The target was hydroxymyristoyl-ACP dehydratase from Thiodictyon, possibly a single domain of it.

Target sequence: MSGAGGFVIPGRHPALAGHFPNLPVVPGSLILEQVLAAWDGPFYALAFAKFHAPLSPNEPVQVRFEPPAGGAARADGLVAFRCLRANELICSGLIRVAPAQ

Starting antibody Fv, with heavy (HC) and light (LC) chains each numbered sequentially: VH: EVQLQESGPSLVKPSQTLSLTCSVTGDSVAYYSWSWIRKFPGNKLEYMGYISPTGTAYYHPSLKSRISITRDTSKNQHYLQLSSVTTEDTATYYCANRNLDYWGEGTLVTVSA VL: DIVLTQSPATLSVTPGDSVSLSCRASQSMYDLIHWYQQKSHESPRLLIKYATTRMSGIPSRFSGSGSGTDFTLSINSVETEDFGMYFCQQKMVNQWTFGGGTKLEIK

This is the structural model for those sequences.
């Protein structure tokens, strides 16, 4: 996680309080907000996301982007993202980081 | 280069709503997350909340009942509203990006009867 | 809630001294700590992200270390421009907590 985007959802996060307090699962929308927070550039739209495994609070997650921010941009303006818990893929998708052509 | 500037009143009476504007140049407000932070007398900092590119705002739990962060993408501005202020809300208010590597100059707001 | 305790509250040094500023968290932060500098009459400036990663343009005399609950900002050979306030901030998702700060001042 050093120098790379990453996040940890605390067990007392306000978004968790209203649903299943004894079985906390991090909502997909909160995970996607952390993907956006980890992206070091502009955001235009979420193209899609897939959730491969549930995430519990207090589990560290690494976010990787392809291409990374500041790298050579794709012509289609899309960046792939992956969220990894100890090398297990929990979420993946595409974000649009440039205007649609 | 991204530049941020706070504007609004420097004096607010107790029980009123504090309203501040952050004007952004160099980047579009629509495509980034934007934060509000305040510094109390005595050099304590509090992260108040942010608004995401989707338009969703996230707030410090202690402020949740009194705070609103909004934006107007056509004016390239984002806003802070803090209701029911007391003298304990006297602080220098800063706007910044989410990652806190670009900050406005700050504006002192005094809450006094 | 997470509490970040910075010590000492004030650190008086002569330019050229090397110093360490402490930030202790009430629970594990992993590496999710950022460090900021604020000089008089200026806005805060991000120095170190994720405990150890120095931001572009920050002099190499600044370095961060630690993980878990204990974090350190080190300044090797303090320069006159370094005097001011230093804050740590926890970067768990809710990002709400700053430490109380350490004032670095000339002896």
């Amino acid at each position: 996680m050093s120098g790379a985007g990453g996040f940890v959802i605390p067990g007392r996060h306000p978004a968790l309080a209203g649903h299943f307090p004894n079985l906390p699962v991090v909502p997909g929308s909160l995970i996607l907000e952390q993907v956006l927070a980890a992206w070091d550039g502009p955001f235009y739209a979420l193209a899609f996301a897939k959730f491969h495994a549930p995430l519990s609070p207090n589990e560290p997650v690494q976010v990787r982007f392809e291409p990374p921010a500041g790298g050579a941009a794709r012509a289609d303006g899309l960046v792939a993202f992956r969220c990894l818990r100890a090398n297990e893929l929990i979420c993946s998708g595409l974000i649009r980081v440039a205007p649609a052509q | 280069e991204v530049q941020l500037q706070e504007s609004g009143p420097s004096l607010v009476k107790p029980s009123q709503t504090l309203s501040l504007t952050c004007s952004v140049t160099g980047d579009s407000v629509a495509y980034y997350s934007w934060s509000w932070i305040r510094k109390f007398p005595g050099n304590k900092l509090e992260y108040m909340g942010y608004i995401s590119p989707t338009g969703t705002a996230y707030y410090h739990p202690s402020l949740k009942s009194r705070i609103s962060i909004t934006r107007d993408t056509s004016k390239n501005q984002h806003y802070l509203q803090l209701s029911s202020v007391t003298t304990e809300d006297t602080a220098t208010y800063y706007c910044a990006n989410r990652n806190l590597d670009y900050w406005g100059e700050g504006t002192l707001v005094t809450v006094s009867a | 809630d997470i509490v970040l305790t910075q010590s000492p509250a004030t650190l008086s040094v002569t330019p050229g001294d090397s110093v360490s500023l402490s930030c202790r968290a009430s629970q594990s932060m992993y590496d999710l700590i950022h460090w900021y500098q604020q000089k008089s009459h200026e806005s805060p400036r991000l120095l170190i992200k994720y405990a150890t990663t120095r931001m572009s343009g920050i002099p190499s005399r600044f370095s961060g270390s630690g993980s878990g609950t204990d974090f350190t900002l080190s300044i090797n050979s303090v320069e006159t421009e370094d005097f001011g306030m230093y804050f740590c901030q926890q970067k768990m998702v809710n990002q709400w907590t700053f430490g109380g700060g350490t004032k670095l001042e000339i002896k």

All structures were predicted, and every binding outcome was inferred from them, not measured.

## Candidate 1

The HC changes were Y to M at position 31 (CDR-H1) and P to M at position 53 (CDR-H2), and the LC change was T to S at position 53 (CDR-L2). HC Y31 had lain against target P42, F43 and Y44, HC P53 against F43, and LC T53 had grazed G3.

The candidate underperformed the starting design in silico and was dropped. The pose shifted: HC M31 lost its packing and backbone hydrogen bond with target F43, and LC V93 left target I9 and Q34. The missing bond may have contributed.

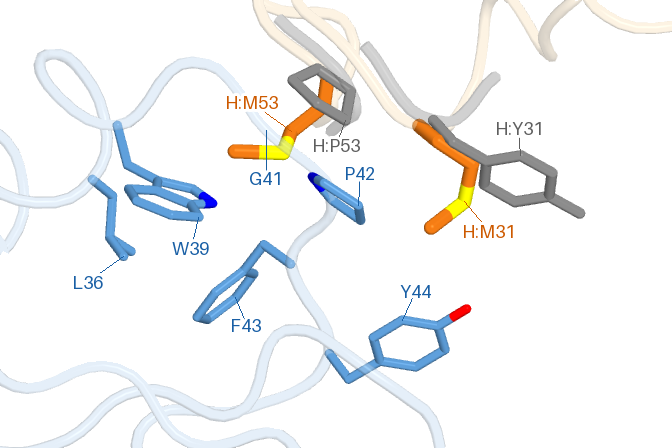
HC Y to M at position 31 and P to M at position 53 near target P42, F43 and Y44, with old side chains gray, new ones orange and target residues blue. Only one of the repeated predictions is pictured each time, with dashes for its possible hydrogen bonds; the discussion ignores those that don't recur across predictions.

## Candidate 2

This candidate combined HC A to S at position 30 and Y to L at position 32 with LC L to E at position 32 (CDR-L1). The old residues had respectively brushed target F43, covered G41 and P42, and contacted V8.

A large predicted loss followed, with no reliable pose. Removing a ring and placing a charge beside a hydrophobic residue were both plausible causes.

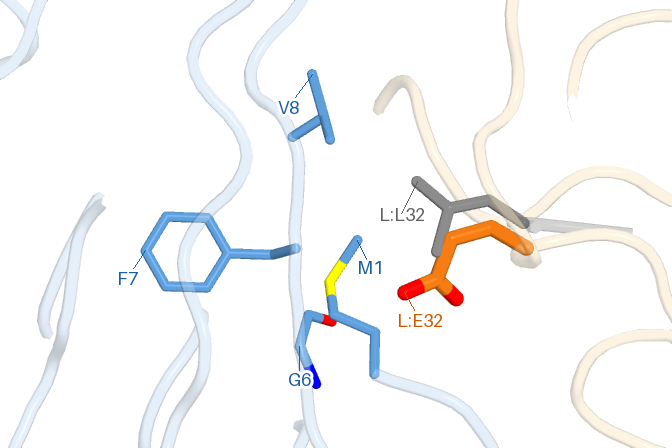
LC L to E at position 32, overlaid on the earlier pose near target G6, F7 and V8.

## Candidate 3

The changes were HC Y to L at position 31, HC T to S at position 56 and LC W to R at position 96 (CDR-L3). Only HC Y31 had steady contacts, with target P42 to Y44.

The result was a predicted gain, and this became the running best. In a shifted pose, HC L31 kept the backbone bond to target F43, HC P53 reached L36, and LC R96 grazed A37. Reseating may have helped, but no change was tested alone.

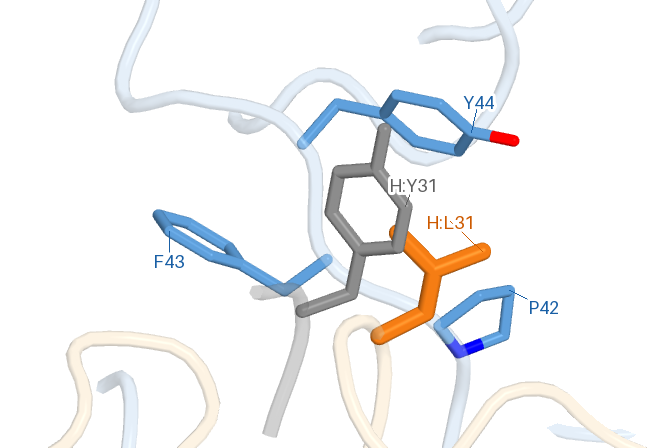
HC Y to L at position 31 beside target P42, F43 and Y44.

## Candidate 4

The HC received S to T at position 52, T to I at position 54 and N to G at position 99 (CDR-H3). HC S52 and T54 had only skimmed target L36, while HC N99 had rested on D40.

This candidate outperformed the running best in silico and replaced it. HC T52 and I54 both packed against target L36, which probably suited their added nonpolar bulk. HC G99 largely withdrew from target D40 as HC R98 moved against it. HC Y50 gained contact with target A37, and LC N94 bonded to the Q34 backbone.

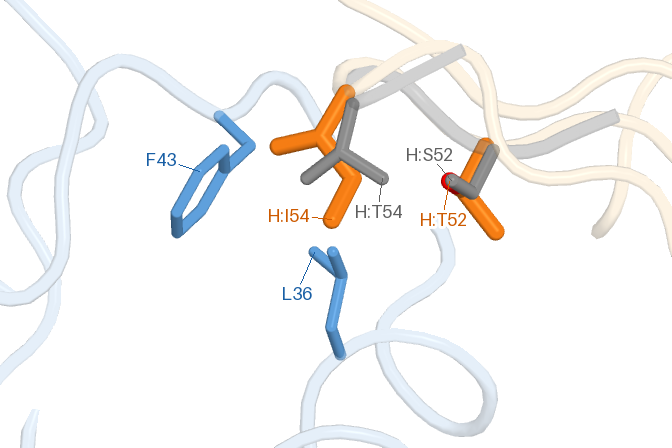
HC S to T at position 52 and T to I at position 54 near target L36 and F43.

## Candidate 5

Y was changed to F at HC positions 32 and 50 and LC position 50. These tyrosines had respectively contacted target G41 and P42, A37, and S2 to A4, the last also bonding to the A4 backbone.

Predicted binding was essentially unchanged, and the running best stayed. Both HC rings kept their contacts, suggesting that their hydroxyls were dispensable. LC F50 retained only target S2, at little apparent cost.

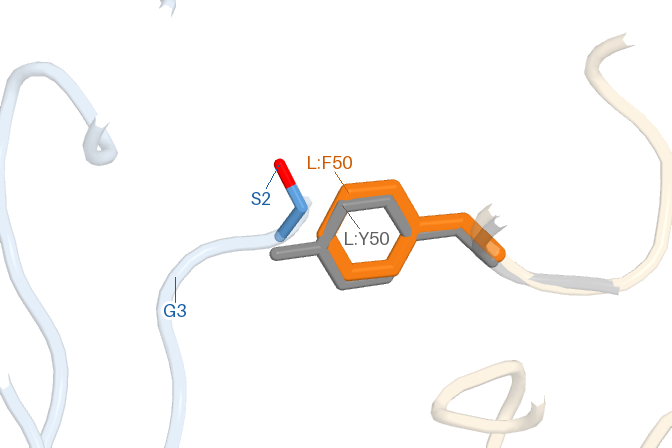
LC Y to F at position 50 near target S2 and G3.

## Candidate 6

The LC changes were Y to A at position 30, N to D at position 94 and R to W at position 96. LC Y30 had touched target Q62, and LC R96 had formed a salt bridge with D40. LC N94 had hydrogen-bonded to the target Q34 side chain and the Q34 and A38 backbone.

The set was expected to hurt binding severely. All these interactions disappeared or weakened to glancing contact. Aspartate cannot donate hydrogen bonds to backbone carbonyls as an amide can, which may explain part of the loss.

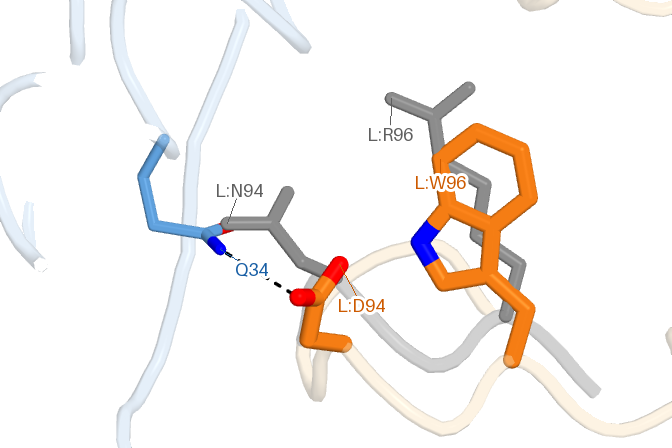
LC N to D at position 94 and R to W at position 96, with target Q34.

## Candidate 7

HC L to P at position 31 and R to Y at position 98 accompanied LC N to E at position 94. HC L31 had engaged target F43 and Y44, HC R98 had engaged A37 and D40, and LC N94 the helix around Q34.

The candidate underperformed badly in silico. HC P31 kept its backbone bond, but HC Y98 left target D40 and the LC R96 salt bridge broke. LC E94 retained only a bond to target Q34. Weaker polar anchoring was the likely cause.

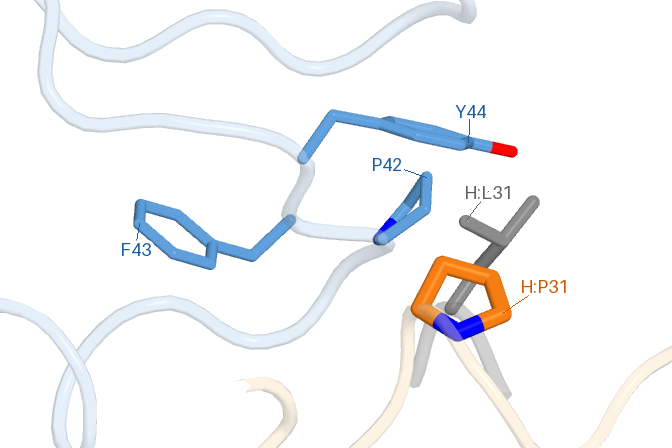
HC L to P at position 31 beside target P42, F43 and Y44.

## Candidate 8

The changes were HC R to N at position 98, LC Y to W at position 50 and LC R to N at position 96. Both arginines had contacted target D40, and LC Y50 had covered S2 to A4.

The predicted outcome was neutral, so nothing was adopted. LC N96 lost the salt bridge, but HC N98 hydrogen-bonded to target D40 and the A37 backbone, perhaps compensating. LC W50 lay against target G3 and A4.

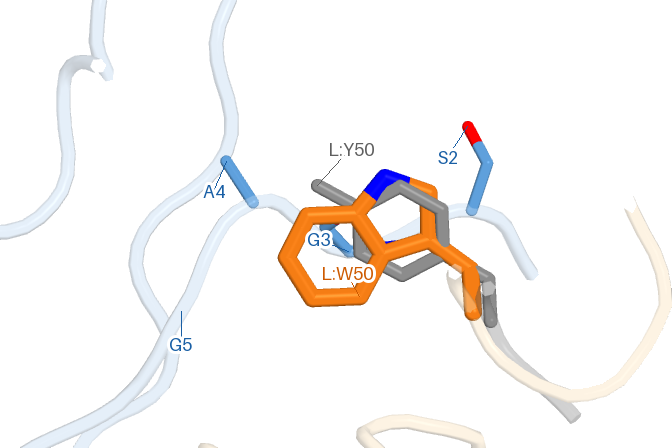
LC Y to W at position 50 along target S2 to G5.

## Candidate 9

The LC received Y to F at position 30, D to K at position 31 and T to D at position 53. Only LC Y30 had a steady partner, target Q62.

In silico, the candidate matched the running best without replacing it. LC F30 touched target P60 and Q62, LC D53 reached M1, and LC K31 remained free. This edge of the interface appeared permissive.

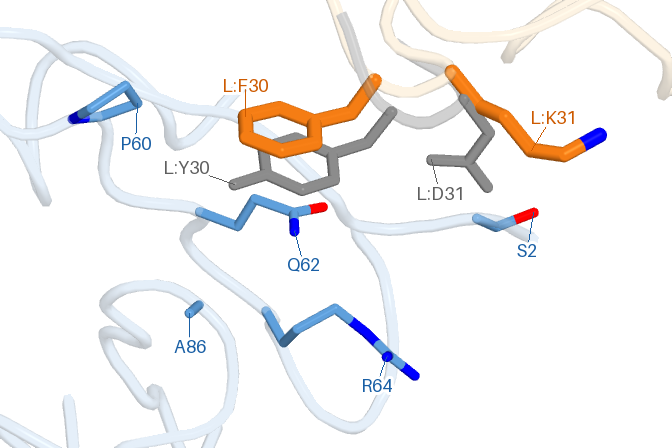
LC Y to F at position 30 and D to K at position 31 near target S2, P60 and Q62.

## Candidate 10

HC L to N at position 31 and G to N at position 99 were paired with LC N to Y at position 94. The old residues had respectively contacted target F43 and Y44, grazed D40, and bonded to Q34 and A38.

The predicted loss was large. HC N31 preserved its contacts and HC N99 bonded to target D40, but HC I54 left L36. LC Y94 turned to target P10 and H13, and losing its helix bonds probably contributed.

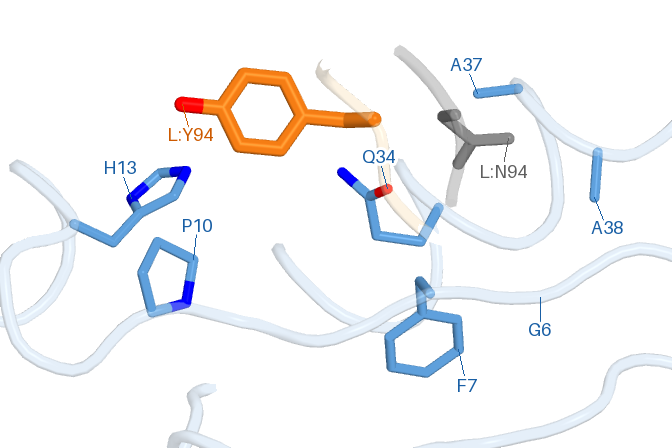
LC N to Y at position 94 among target P10, H13, Q34 and A38.

## Candidate 11

This candidate carried HC Y to R at position 50, LC Y to F at position 50 and LC K to F at position 91. The tyrosines had touched target A37 and S2 to A4, respectively. LC K91 had bonded to the target A4 and G6 backbone and formed a salt bridge with D40.

It fell far below the running best in silico. HC R50 paired with target D40, but LC F91 lost all three interactions, the pose moved, and HC L31 detached from F43 and Y44. Since LC F50 had been tolerated, the other two changes were likelier causes.

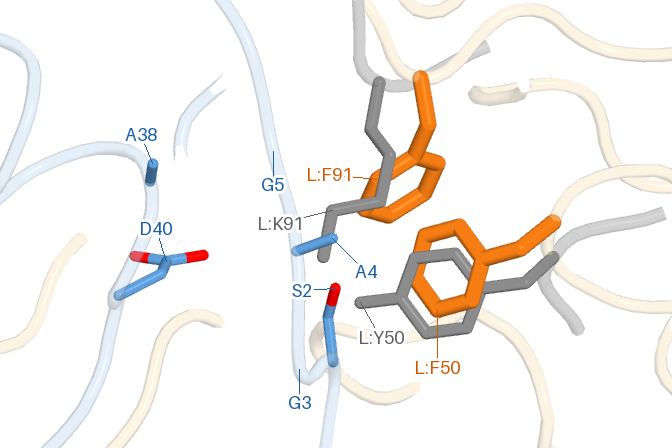
LC Y to F at position 50 and K to F at position 91 near target A4, G5 and D40.

## Candidate 12

The LC changes were Y to G at position 30, D to N at position 31 and K to R at position 91. LC Y30 had touched target Q62, LC D31 had no steady partner, and LC K91 had linked A4, G6 and D40.

No clear gain or loss was predicted, and the running best stood. LC R91 preserved those links and added a bond to the target A38 backbone, consistent with a preference for a long cation. LC G30 gave up target Q62 without evident penalty.

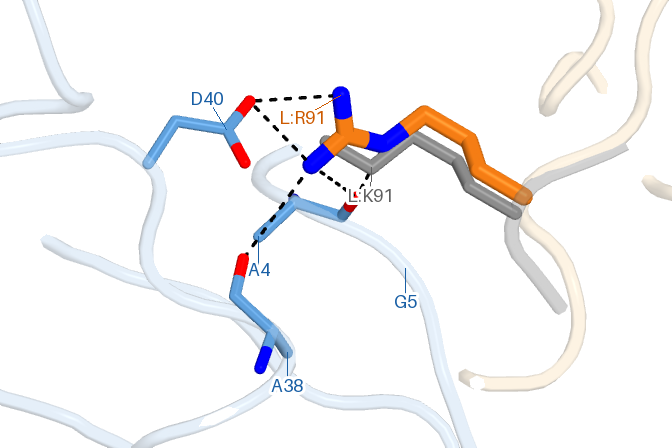
LC K to R at position 91 near target A4, A38 and D40.

## Candidate 13

The LC received Y to H at position 30, D to S at position 31 and T to I at position 53. Of these, only LC Y30 had consistently touched the target, at Q62.

Predicted binding stayed level, and the changes were not kept. LC H30 hydrogen-bonded to target Q62, while the other two brushed M1. Backbone bonds from CDR-L3 to target G6 and F7 rearranged, possibly offsetting any benefit.

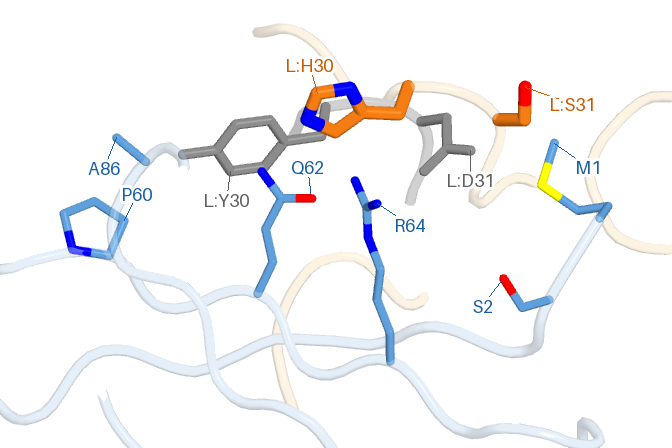
LC Y to H at position 30 and D to S at position 31 near target M1, P60 and Q62.

## Candidate 14

HC L to Y at position 31 and Y to R at position 50 were combined with LC T to S at position 53. HC L31 had engaged target F43 and Y44, and HC Y50 had covered A37. LC T53 had no stable contact.

These changes were expected to hurt considerably. HC Y31 kept the backbone bond, HC R50 traded packing for a bond to the target A37 backbone, and HC P53 left L36. As in candidate 11, a charge may have suited this nonpolar spot poorly.

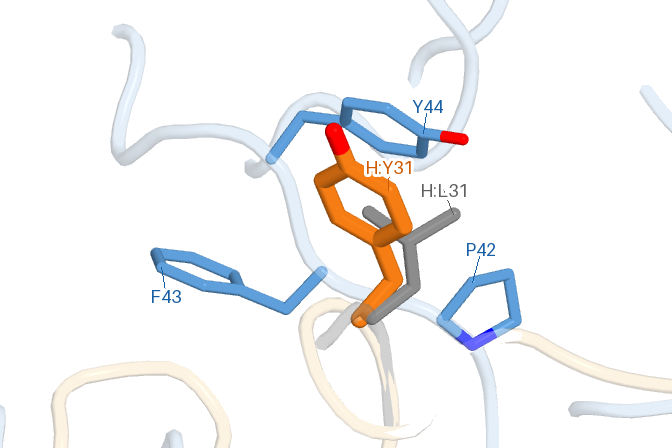
HC L to Y at position 31 beside target P42, F43 and Y44.

## Candidate 15

The changes were HC L to M at position 31, HC Y to N at position 58 and LC Q to L at position 27. HC L31 had contacted target F43 and Y44, HC Y58 had grazed E33, and LC Q27 had been free.

A predicted loss resulted. HC M31 retained its contacts and added target P42, HC N58 disengaged, and LC Y50 left target G3. These small differences did not clearly explain the decline.

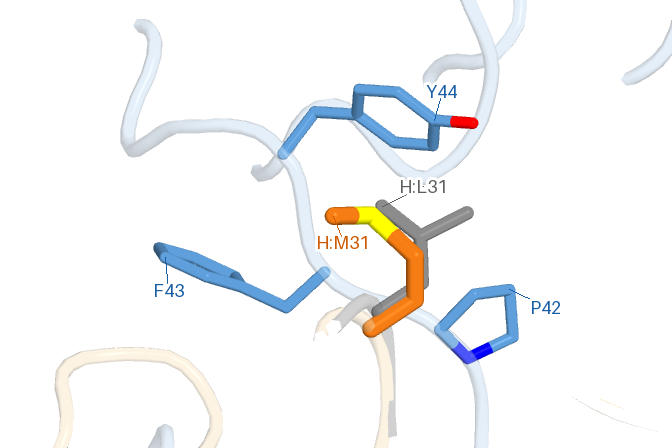
HC L to M at position 31 beside target P42, F43 and Y44.

## Candidate 16

HC L to Y at position 31 joined LC Y to G at position 30 and N to A at position 94. The old residues had respectively engaged target F43 and Y44, Q62, and the helix around Q34.

The candidate underperformed by a wide margin in silico. LC A94 made no helix bonds, and HC P53 again left target L36. LC G30 had been tolerated before, which pointed to the lost amide, the bulkier HC Y31, or both.

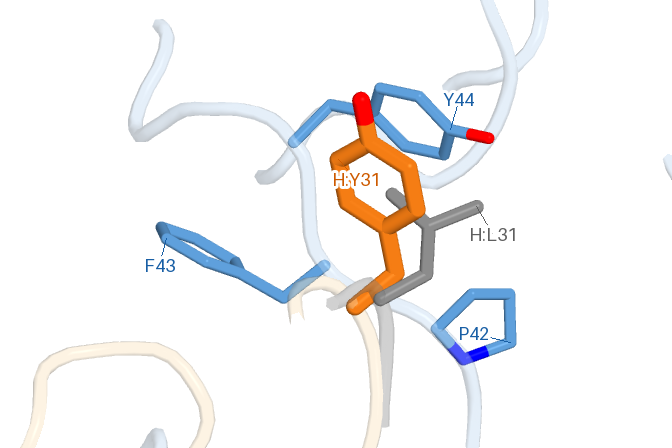
HC L to Y at position 31 next to target P42 to Y44.

## Candidate 17

The HC received Y to S at position 32, Y to I at position 50 and T to V at position 52. These residues had respectively lain against target G41 and P42, A37, and L36.

The combination was expected to hurt. None of the replacements kept that packing, and HC L31 lost its bond to target F43. Given the neutral result with phenylalanines, removal of the rings probably mattered.

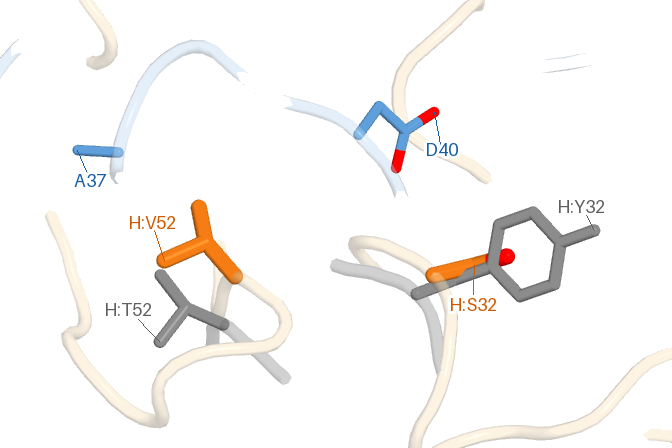
HC Y to S at position 32 and T to V at position 52 near target A37 and D40.

## Candidate 18

HC Y to E at position 32 accompanied LC D to E at position 31 and L to P at position 32. HC Y32 had covered target G41 and P42, LC L32 had touched A4 and G5, and LC D31 had no steady partner.

The predicted loss was large, and no dependable pose emerged. HC E32 may have been repelled by target D40, and LC P32 may have distorted its loop.

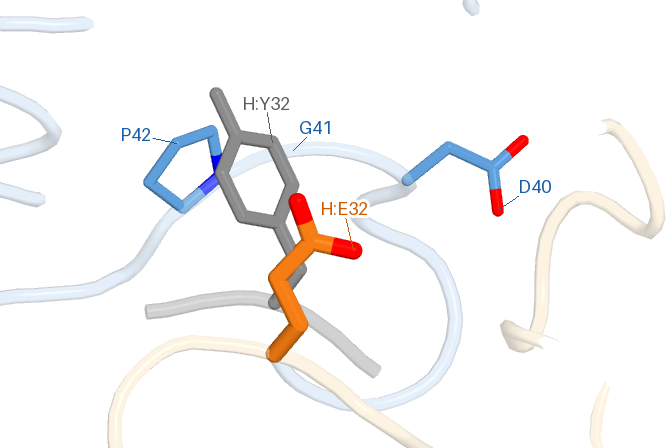
HC Y to E at position 32 near target D40, G41 and P42.

## Overall best design

Candidate 4, which included the changes from candidate 3, was the overall best. It far outperformed the starting design in silico, with a confidently predicted interface.

Final sequence: VH: EVQLQESGPSLVKPSQTLSLTCSVTGDSVALYSWSWIRKFPGNKLEYMGYITPIGSAYYHPSLKSRISITRDTSKNQHYLQLSSVTTEDTATYYCANRGLDYWGEGTLVTVSA VL: DIVLTQSPATLSVTPGDSVSLSCRASQSMYDLIHWYQQKSHESPRLLIKYATTRMSGIPSRFSGSGSGTDFTLSINSVETEDFGMYFCQQKMVNQRTFGGGTKLEIK

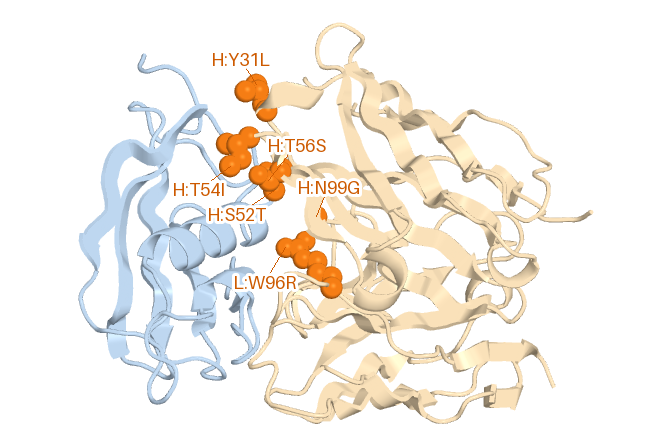
The final complex, with the target pale blue, the binder pale orange and side chains differing from the start as orange spheres.

## What the predictions favored

Because changes came in groups, individual preferences remained inferences. The clearest was for LC N94, a small amide bonded to target Q34 and A38. Every candidate with an acid, a ring or alanine there showed a large predicted loss. The predictions also favored K or R at LC position 91, linking target D40 to the A4 to G6 backbone. LC R96 and HC R98 supported this site, though a pair of asparagines was tolerated.

On the nonpolar surface, the predictions favored Y or F at HC positions 32 and 50, against target G41, P42 and A37, and HC T52, P53 and I54 around target L36. Leucine was preferred at HC position 31, beside target F43 and Y44. LC position 50 accepted Y, F or W, while LC positions 30, 31 and 53 tolerated varied side chains.

Beyond replacing LC N94, the predictions argued against removing either HC ring, placing R at HC position 50 or F at LC position 91, and replacing HC Y32 and LC L32 together.